Biochemist: The target is a DUF1905 domain-containing protein from the Patescibacteria group. The site mixes greasy tryptophans and methionines with lysines and arginines, so how does a nanobody cover the hydrophobic surface while accommodating the charges?

The target sequence is: MKRDFSFTGIAQQFPGSGGWVYVAVPKKFTKDLKQQRRAWGMYPITAHIGTTSWKTKLMMKKGGDFFVALKTTIRNREKIAIGDQVAVSFKLE

The starting nanobody is: QVQLVETGGGLVQAGGSLRLSCVASGGTVSIYYTGWFRQAPGKERDFVAGILWVGGGTYYQDSVKGRFTISRDNAKNTVYLQMNSLKPEDTAVYYCKAELADRETYEPIDSVWGRGTLVTVSS

Folding the sequences together gives this model.
């Protein structure tokens, strides 16, 4: 069962003032991730960008695909701006 | 502190409908996820449906998909569970749960449960 995922995504922000910054997980992974579902739809993961790893949760966005939130400290350390291409990997816990 | 109050439970015949409300107060800008869970007598508390306040994704347990709809009204700090085509096996105490995160850093803070509302579906 696949537990490690790697991709490149665009840093985007959800609409509205103060919206979270995220990268979308490619649609090709959605079926596999849903087959590994948790009871309430958020999956504990360890995410990795550049030299930084952090614990977070894989979350579903409108439309049924997943995203990884890019919290402020990670963006500051890795110098990620909205619109940047970001190489992301994560491991299911 | 965030507090959650569930309303809308009651007795209904099979095939009927109920709408549950989960009203949040106190620091609600911290909420990023609200879920409905249920606990039947002698059973563990099980997930029913959830909604992200961020991104708008919704989740449903397979047994309720197509019959239940979760939605929210941000202006009222309320999450709804519309329950249609109710069956006796839907009988349970229904609880809402909110997950909280720091609005600026996205760091998890805590989670909060409501006190529950009883739904009884008679045959």

Structural biologist: All structures and binding effects here are computed, not measured. Nanobody numbering is sequential, and the parent is always the best design so far.

Biochemist: Does G55Y+Y59H, in CDR2, impair binding?

Structural biologist: Yes, predicted binding is severely impaired. In the parent, Gly55 hydrogen-bonds backbone to backbone with target Lys62, and Tyr59 bonds to the backbone of target Gly41 and Met60. No reliable pose emerges, and either replacement could be responsible.

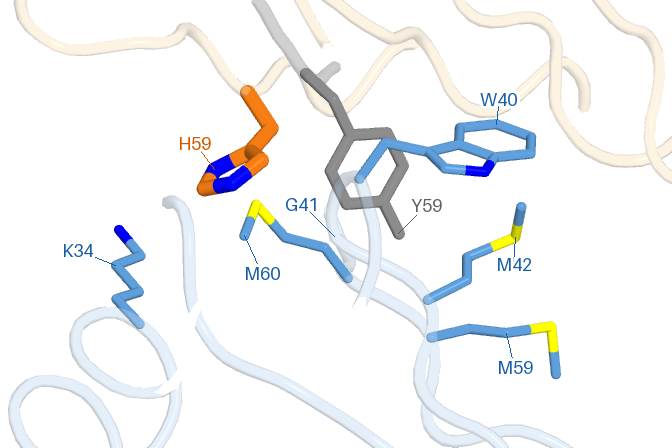
Y59H near target Trp40, Gly41 and Met60, with the old side chain gray, the new orange and target residues blue. Each close-up shows one of several predicted models, with close polar atoms joined by dashes; only those that persist from model to model count as bonds in the text.

Biochemist: With G56R+E104L, does the binder hold on any differently?

Structural biologist: Yes, its predicted hold is far weaker. Gly56 in CDR2 only grazes target Lys62, while the Glu104 backbone in CDR3 bonds to target Thr72. Arginine may be unwelcome near lysine, but no dependable pose shows that.

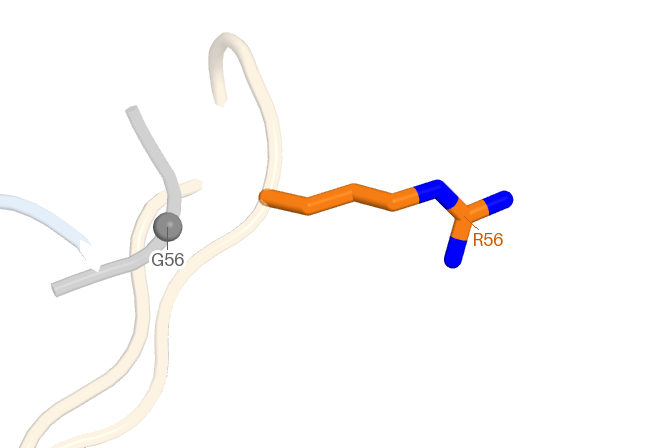
G56R, with no target residue close enough to draw.

Biochemist: Is Y32M+Y106I an improvement?

Structural biologist: No, a large predicted regression. Tyr32 in CDR1 and Tyr106 in CDR3 both rest against target Trp20, and Tyr106 bonds to the target's Val21 backbone. Removing both rings plausibly strips that tryptophan's cover, though the pose is uncertain.

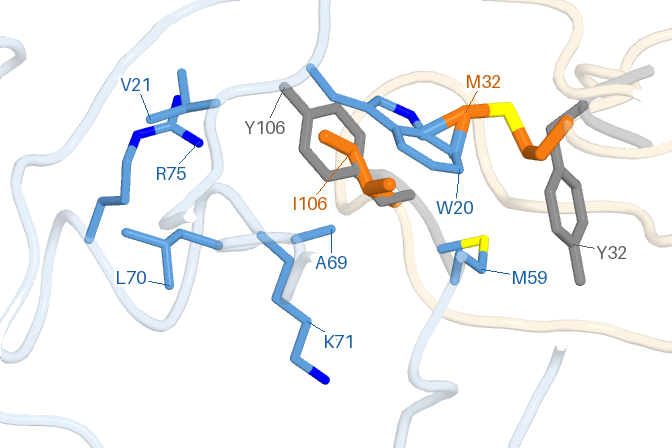
Y32M+Y106I near target Trp20, Val21, Met59 and Lys71.

Biochemist: Is Y33G+E99L worse than the parent?

Structural biologist: Yes, it is predicted to be worse. Tyr33 in CDR1 covers target Trp40 and Met42 and bonds to the Trp40 backbone; glycine makes no lasting contact. Leu99 in CDR3 still meets Trp40 but lacks glutamate's salt bridge to target Lys57, and the pose shifts.

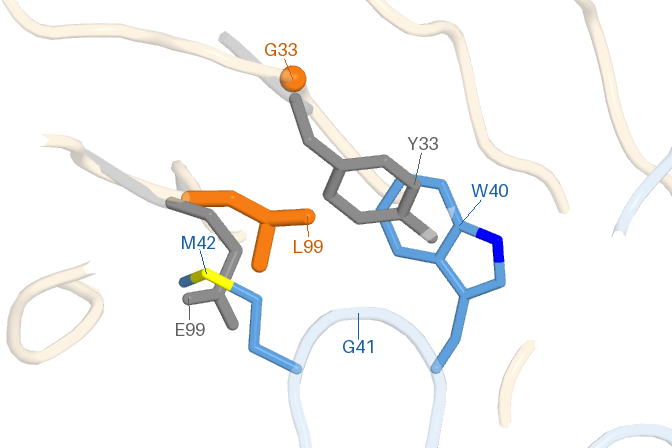
Y33G+E99L near target Trp40, Gly41 and Met42, with the old binder laid onto the new pose.

Biochemist: True or false: with G55I+Y59F, the binder no longer binds as well.

Structural biologist: True, predicted binding is much poorer, with no trustworthy pose. Phenylalanine lacks Tyr59's hydrogen-bonding hydroxyl, and isoleucine may crowd position 55; their effects cannot be separated.

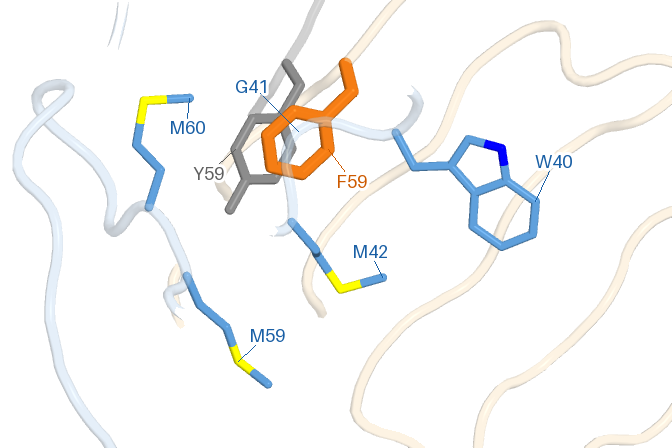
Y59F near target Gly41, Met59 and Met60.

Biochemist: Does L52V+G55S impair binding?

Structural biologist: No, it improves predicted binding and becomes the parent. Val52 in CDR2 keeps target Met59 but gives up leucine's contacts with Met60 and Phe67. Ser55 retains the bond to target Lys62, adds one to the Met60 backbone, and nestles against Phe14, Lys61 and Phe67. Binder Tyr106 also gains a bond to target Arg75.

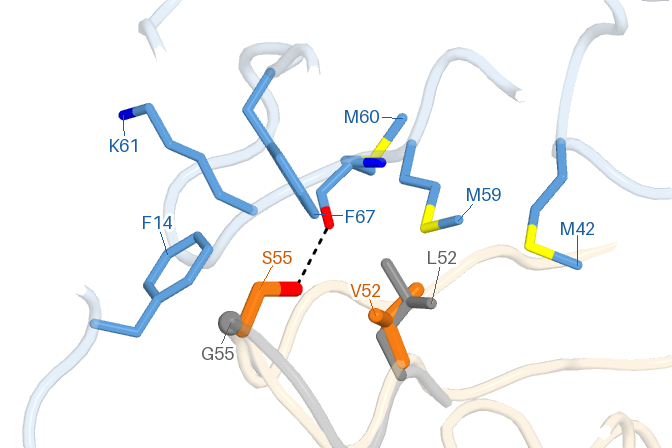
L52V+G55S near target Phe14, Met59, Met60 and Phe67.

Biochemist: Does S55G change its hold?

Structural biologist: Yes, the predicted hold weakens greatly. Glycine keeps only the backbone bond to target Lys62, and binder Tyr106 loses its bonds to target Val21 and Arg75. Serine therefore matters alongside Val52, probably by filling a small space while hydrogen-bonding.

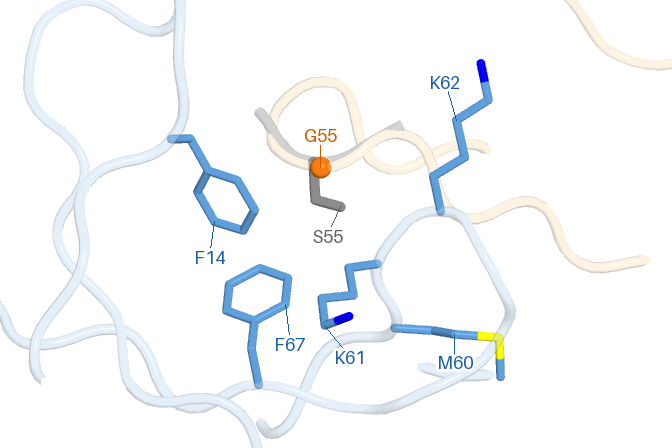
S55G near target Phe14, Met60, Lys62 and Phe67.

Biochemist: Does V52F represent an improvement?

Structural biologist: Yes, a predicted improvement, and it is carried forward. Valine reaches only target Met59, whereas phenylalanine spans Met42, Met59 and Met60. Flexible, polarizable methionines suit aromatic rings, which may outweigh binder Glu99 losing its salt bridge to target Lys57.

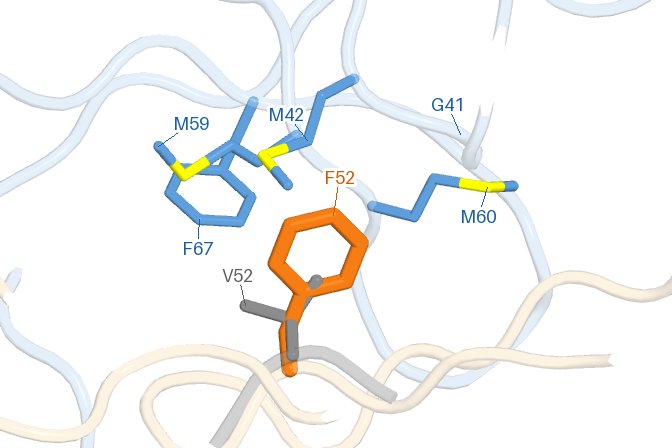
V52F near target Met42, Met59 and Met60.

Biochemist: Is Y106K worse at binding?

Structural biologist: Yes, worse in the prediction. Tyrosine lies against target Trp20, Ala69, Leu70 and Lys71, bonding to Val21 and Arg75. Lysine keeps Trp20 but otherwise trades these for target Gly18 and Gly19. A flexible cation seems a poor substitute near such basic neighbours.

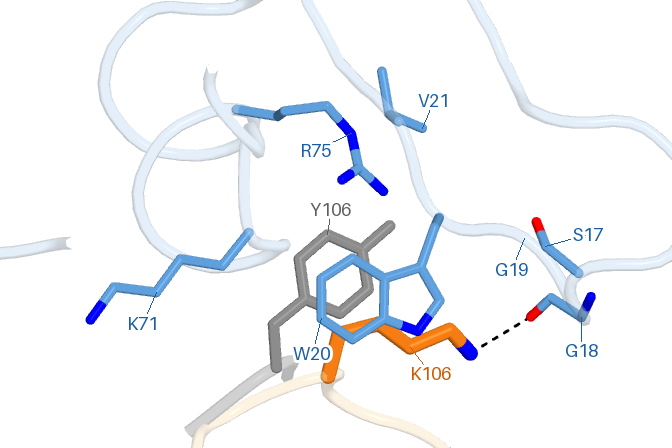
Y106K near target Gly18, Trp20, Lys71 and Arg75.

Biochemist: True or false: E99L+E107D binds less well than the parent.

Structural biologist: False; it is predicted to bind better and becomes the parent. Glu99 by now only brushes target Trp40 and Met42, while leucine settles against both. Asp107 in CDR3 preserves the salt bridge to target Lys71. Hydrophobic matching is a plausible explanation, but neither replacement is tested alone.

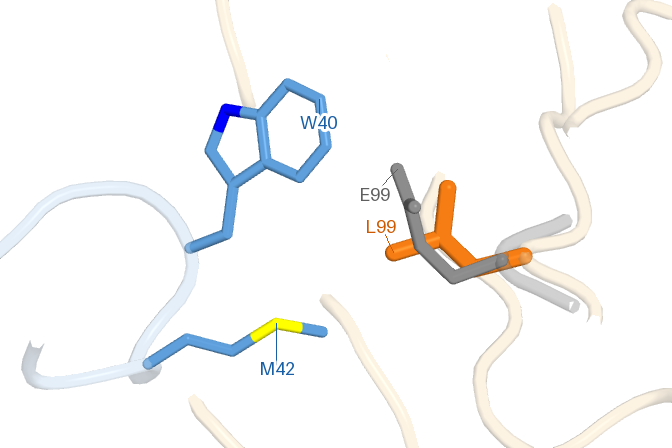
E99L near target Trp40 and Met42.

Biochemist: Does Y32I impair binding?

Structural biologist: Yes, severely in the model. Tyrosine bridges target Trp20 and Met59; isoleucine touches only Trp20. The shorter, branched side chain apparently cannot span the two.

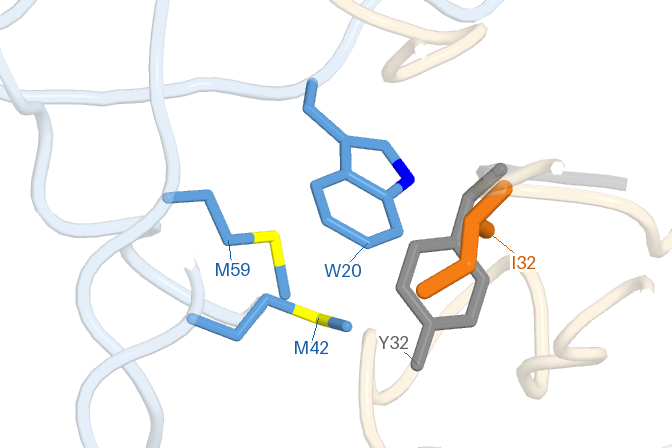
Y32I near target Trp20, Met42 and Met59.

Biochemist: If we swap in F52L+G57F, does the hold differ?

Structural biologist: Yes, it is computed to be far weaker. Leu52 loses target Met42. Phe57 in CDR2 presses on target Met60, Lys61 and Gly64, where glycine hardly makes contact, but binder Tyr33 loses its bond to target Trp40. Added bulk may unsettle the fit.

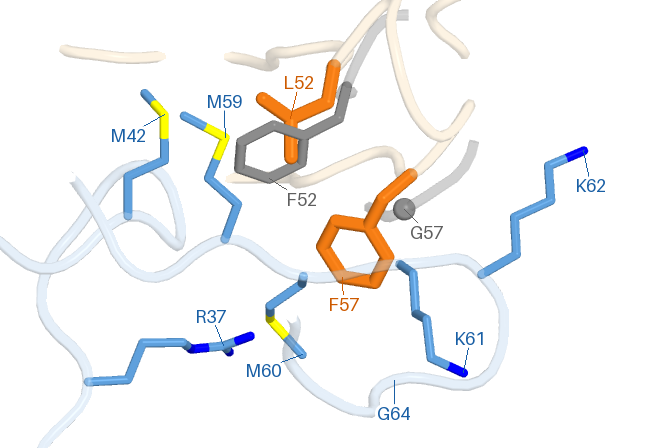
F52L+G57F near target Met42, Met60, Lys61 and Gly64.

Biochemist: Is G56V an improvement?

Structural biologist: No, a large predicted regression. Valine, like glycine, only skims the target near Lys62. Farther away, binder Ala101 loses target Trp20 and Tyr106 loses Arg75. Local contacts don't explain this; perhaps the loop needs glycine's backbone freedom.

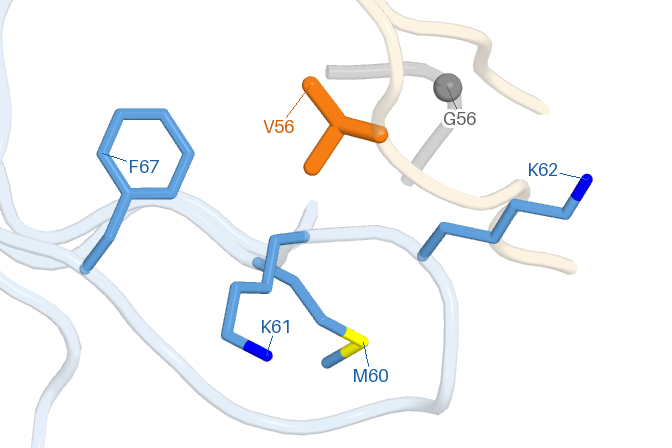
G56V near target Met60, Lys61 and Lys62.

Biochemist: Does Y33H+E104W bind worse?

Structural biologist: Yes, it is predicted to. His33 keeps target Met42 but loses tyrosine's packing and hydrogen bond with Trp40. Trp104 preserves the backbone bond to target Thr72, so I suspect the shorter histidine, without proof.

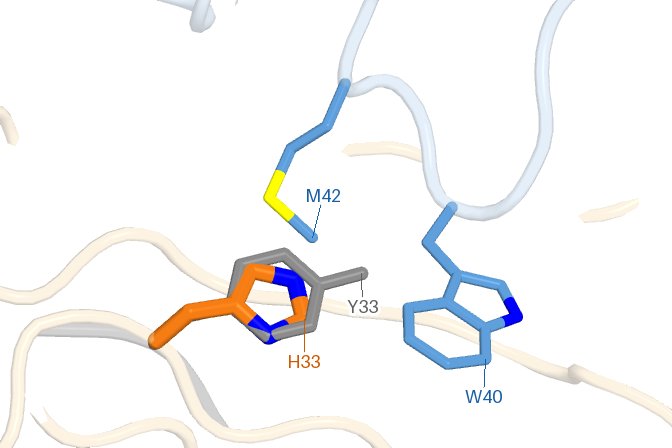
Y33H near target Trp40 and Met42.

Biochemist: True or false: G57V+D107T weakens binding.

Structural biologist: True, greatly, according to the model, which finds no convincing pose. Threonine cannot form Asp107's salt bridge to target Lys71, and valine may constrain CDR2. Either could matter.

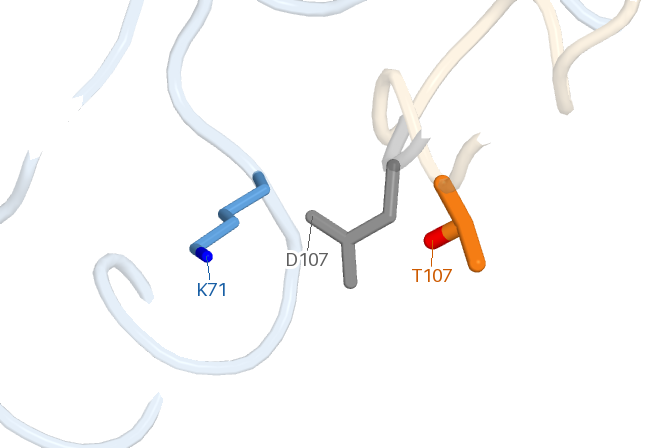
D107T near target Lys71, with the variant laid onto the earlier design's pose.

Biochemist: Does F52I impair binding?

Structural biologist: Yes, predicted binding is impaired. Isoleucine retains target Met42 and Met59 but misses Met60. As with valine, hydrophobicity alone seems insufficient without the ring's reach.

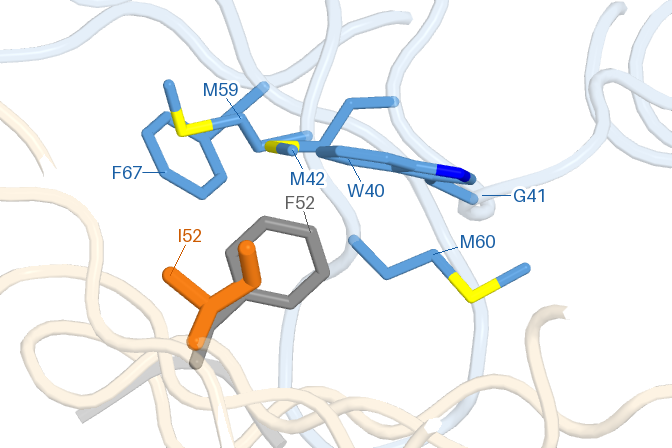
F52I near target Met42, Met59 and Met60.

Biochemist: Does F52N+E104R hold on any differently?

Structural biologist: Yes, far less well in the prediction, with no credible pose. Asparagine would put a polar amide among the target's methionines, and arginine reverses the charge beside target Thr72. Neither is isolated.

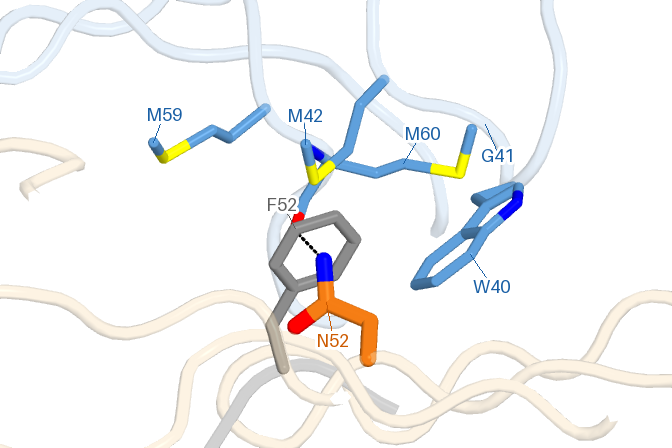
F52N near target Met42, Met59 and Met60.

Biochemist: Which design is best overall?

Structural biologist: The one carrying L52F+G55S+E99L+E107D relative to the start. It is predicted to bind far better, with a confidently modelled interface.

Its sequence is: QVQLVETGGGLVQAGGSLRLSCVASGGTVSIYYTGWFRQAPGKERDFVAGIFWVSGGTYYQDSVKGRFTISRDNAKNTVYLQMNSLKPEDTAVYYCKALLADRETYDPIDSVWGRGTLVTVSS

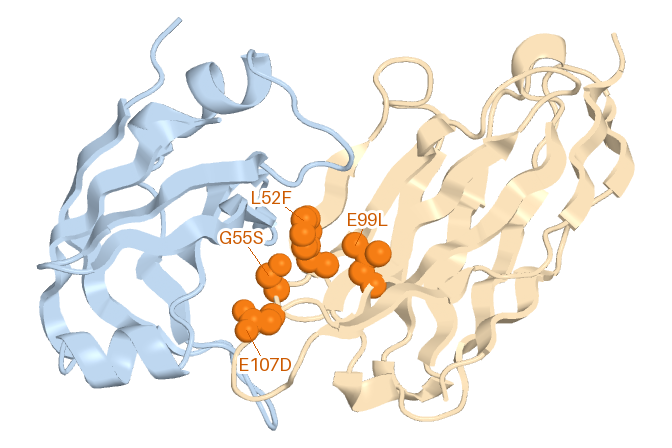
The final complex, with the target pale blue, the binder pale orange and side chains that differ from the start as orange spheres.

Biochemist: So what does this target want?

Structural biologist: The predictions favor aromatic cover for its hydrophobic residues: binder Phe52 across the methionines, and Tyr32 and Tyr106 against target Trp20. They favor small, hydrogen-bonding Ser55 by the target's Met60 backbone. Target Trp40 is surrounded by binder Tyr33, Tyr59, Leu99 and framework Phe37 and Phe47, while binder Asp62 and Asp107 pair with target Arg37 and Lys71, though none of these is tested alone.

They disfavor valine or isoleucine at binder position 52, isoleucine at 32, lysine at 106, glycine at 55 and valine at 56. Less certainly, since the evidence comes from paired replacements, they argue against bulk at 55 or 57 and against giving up the tyrosines at 33 and 59.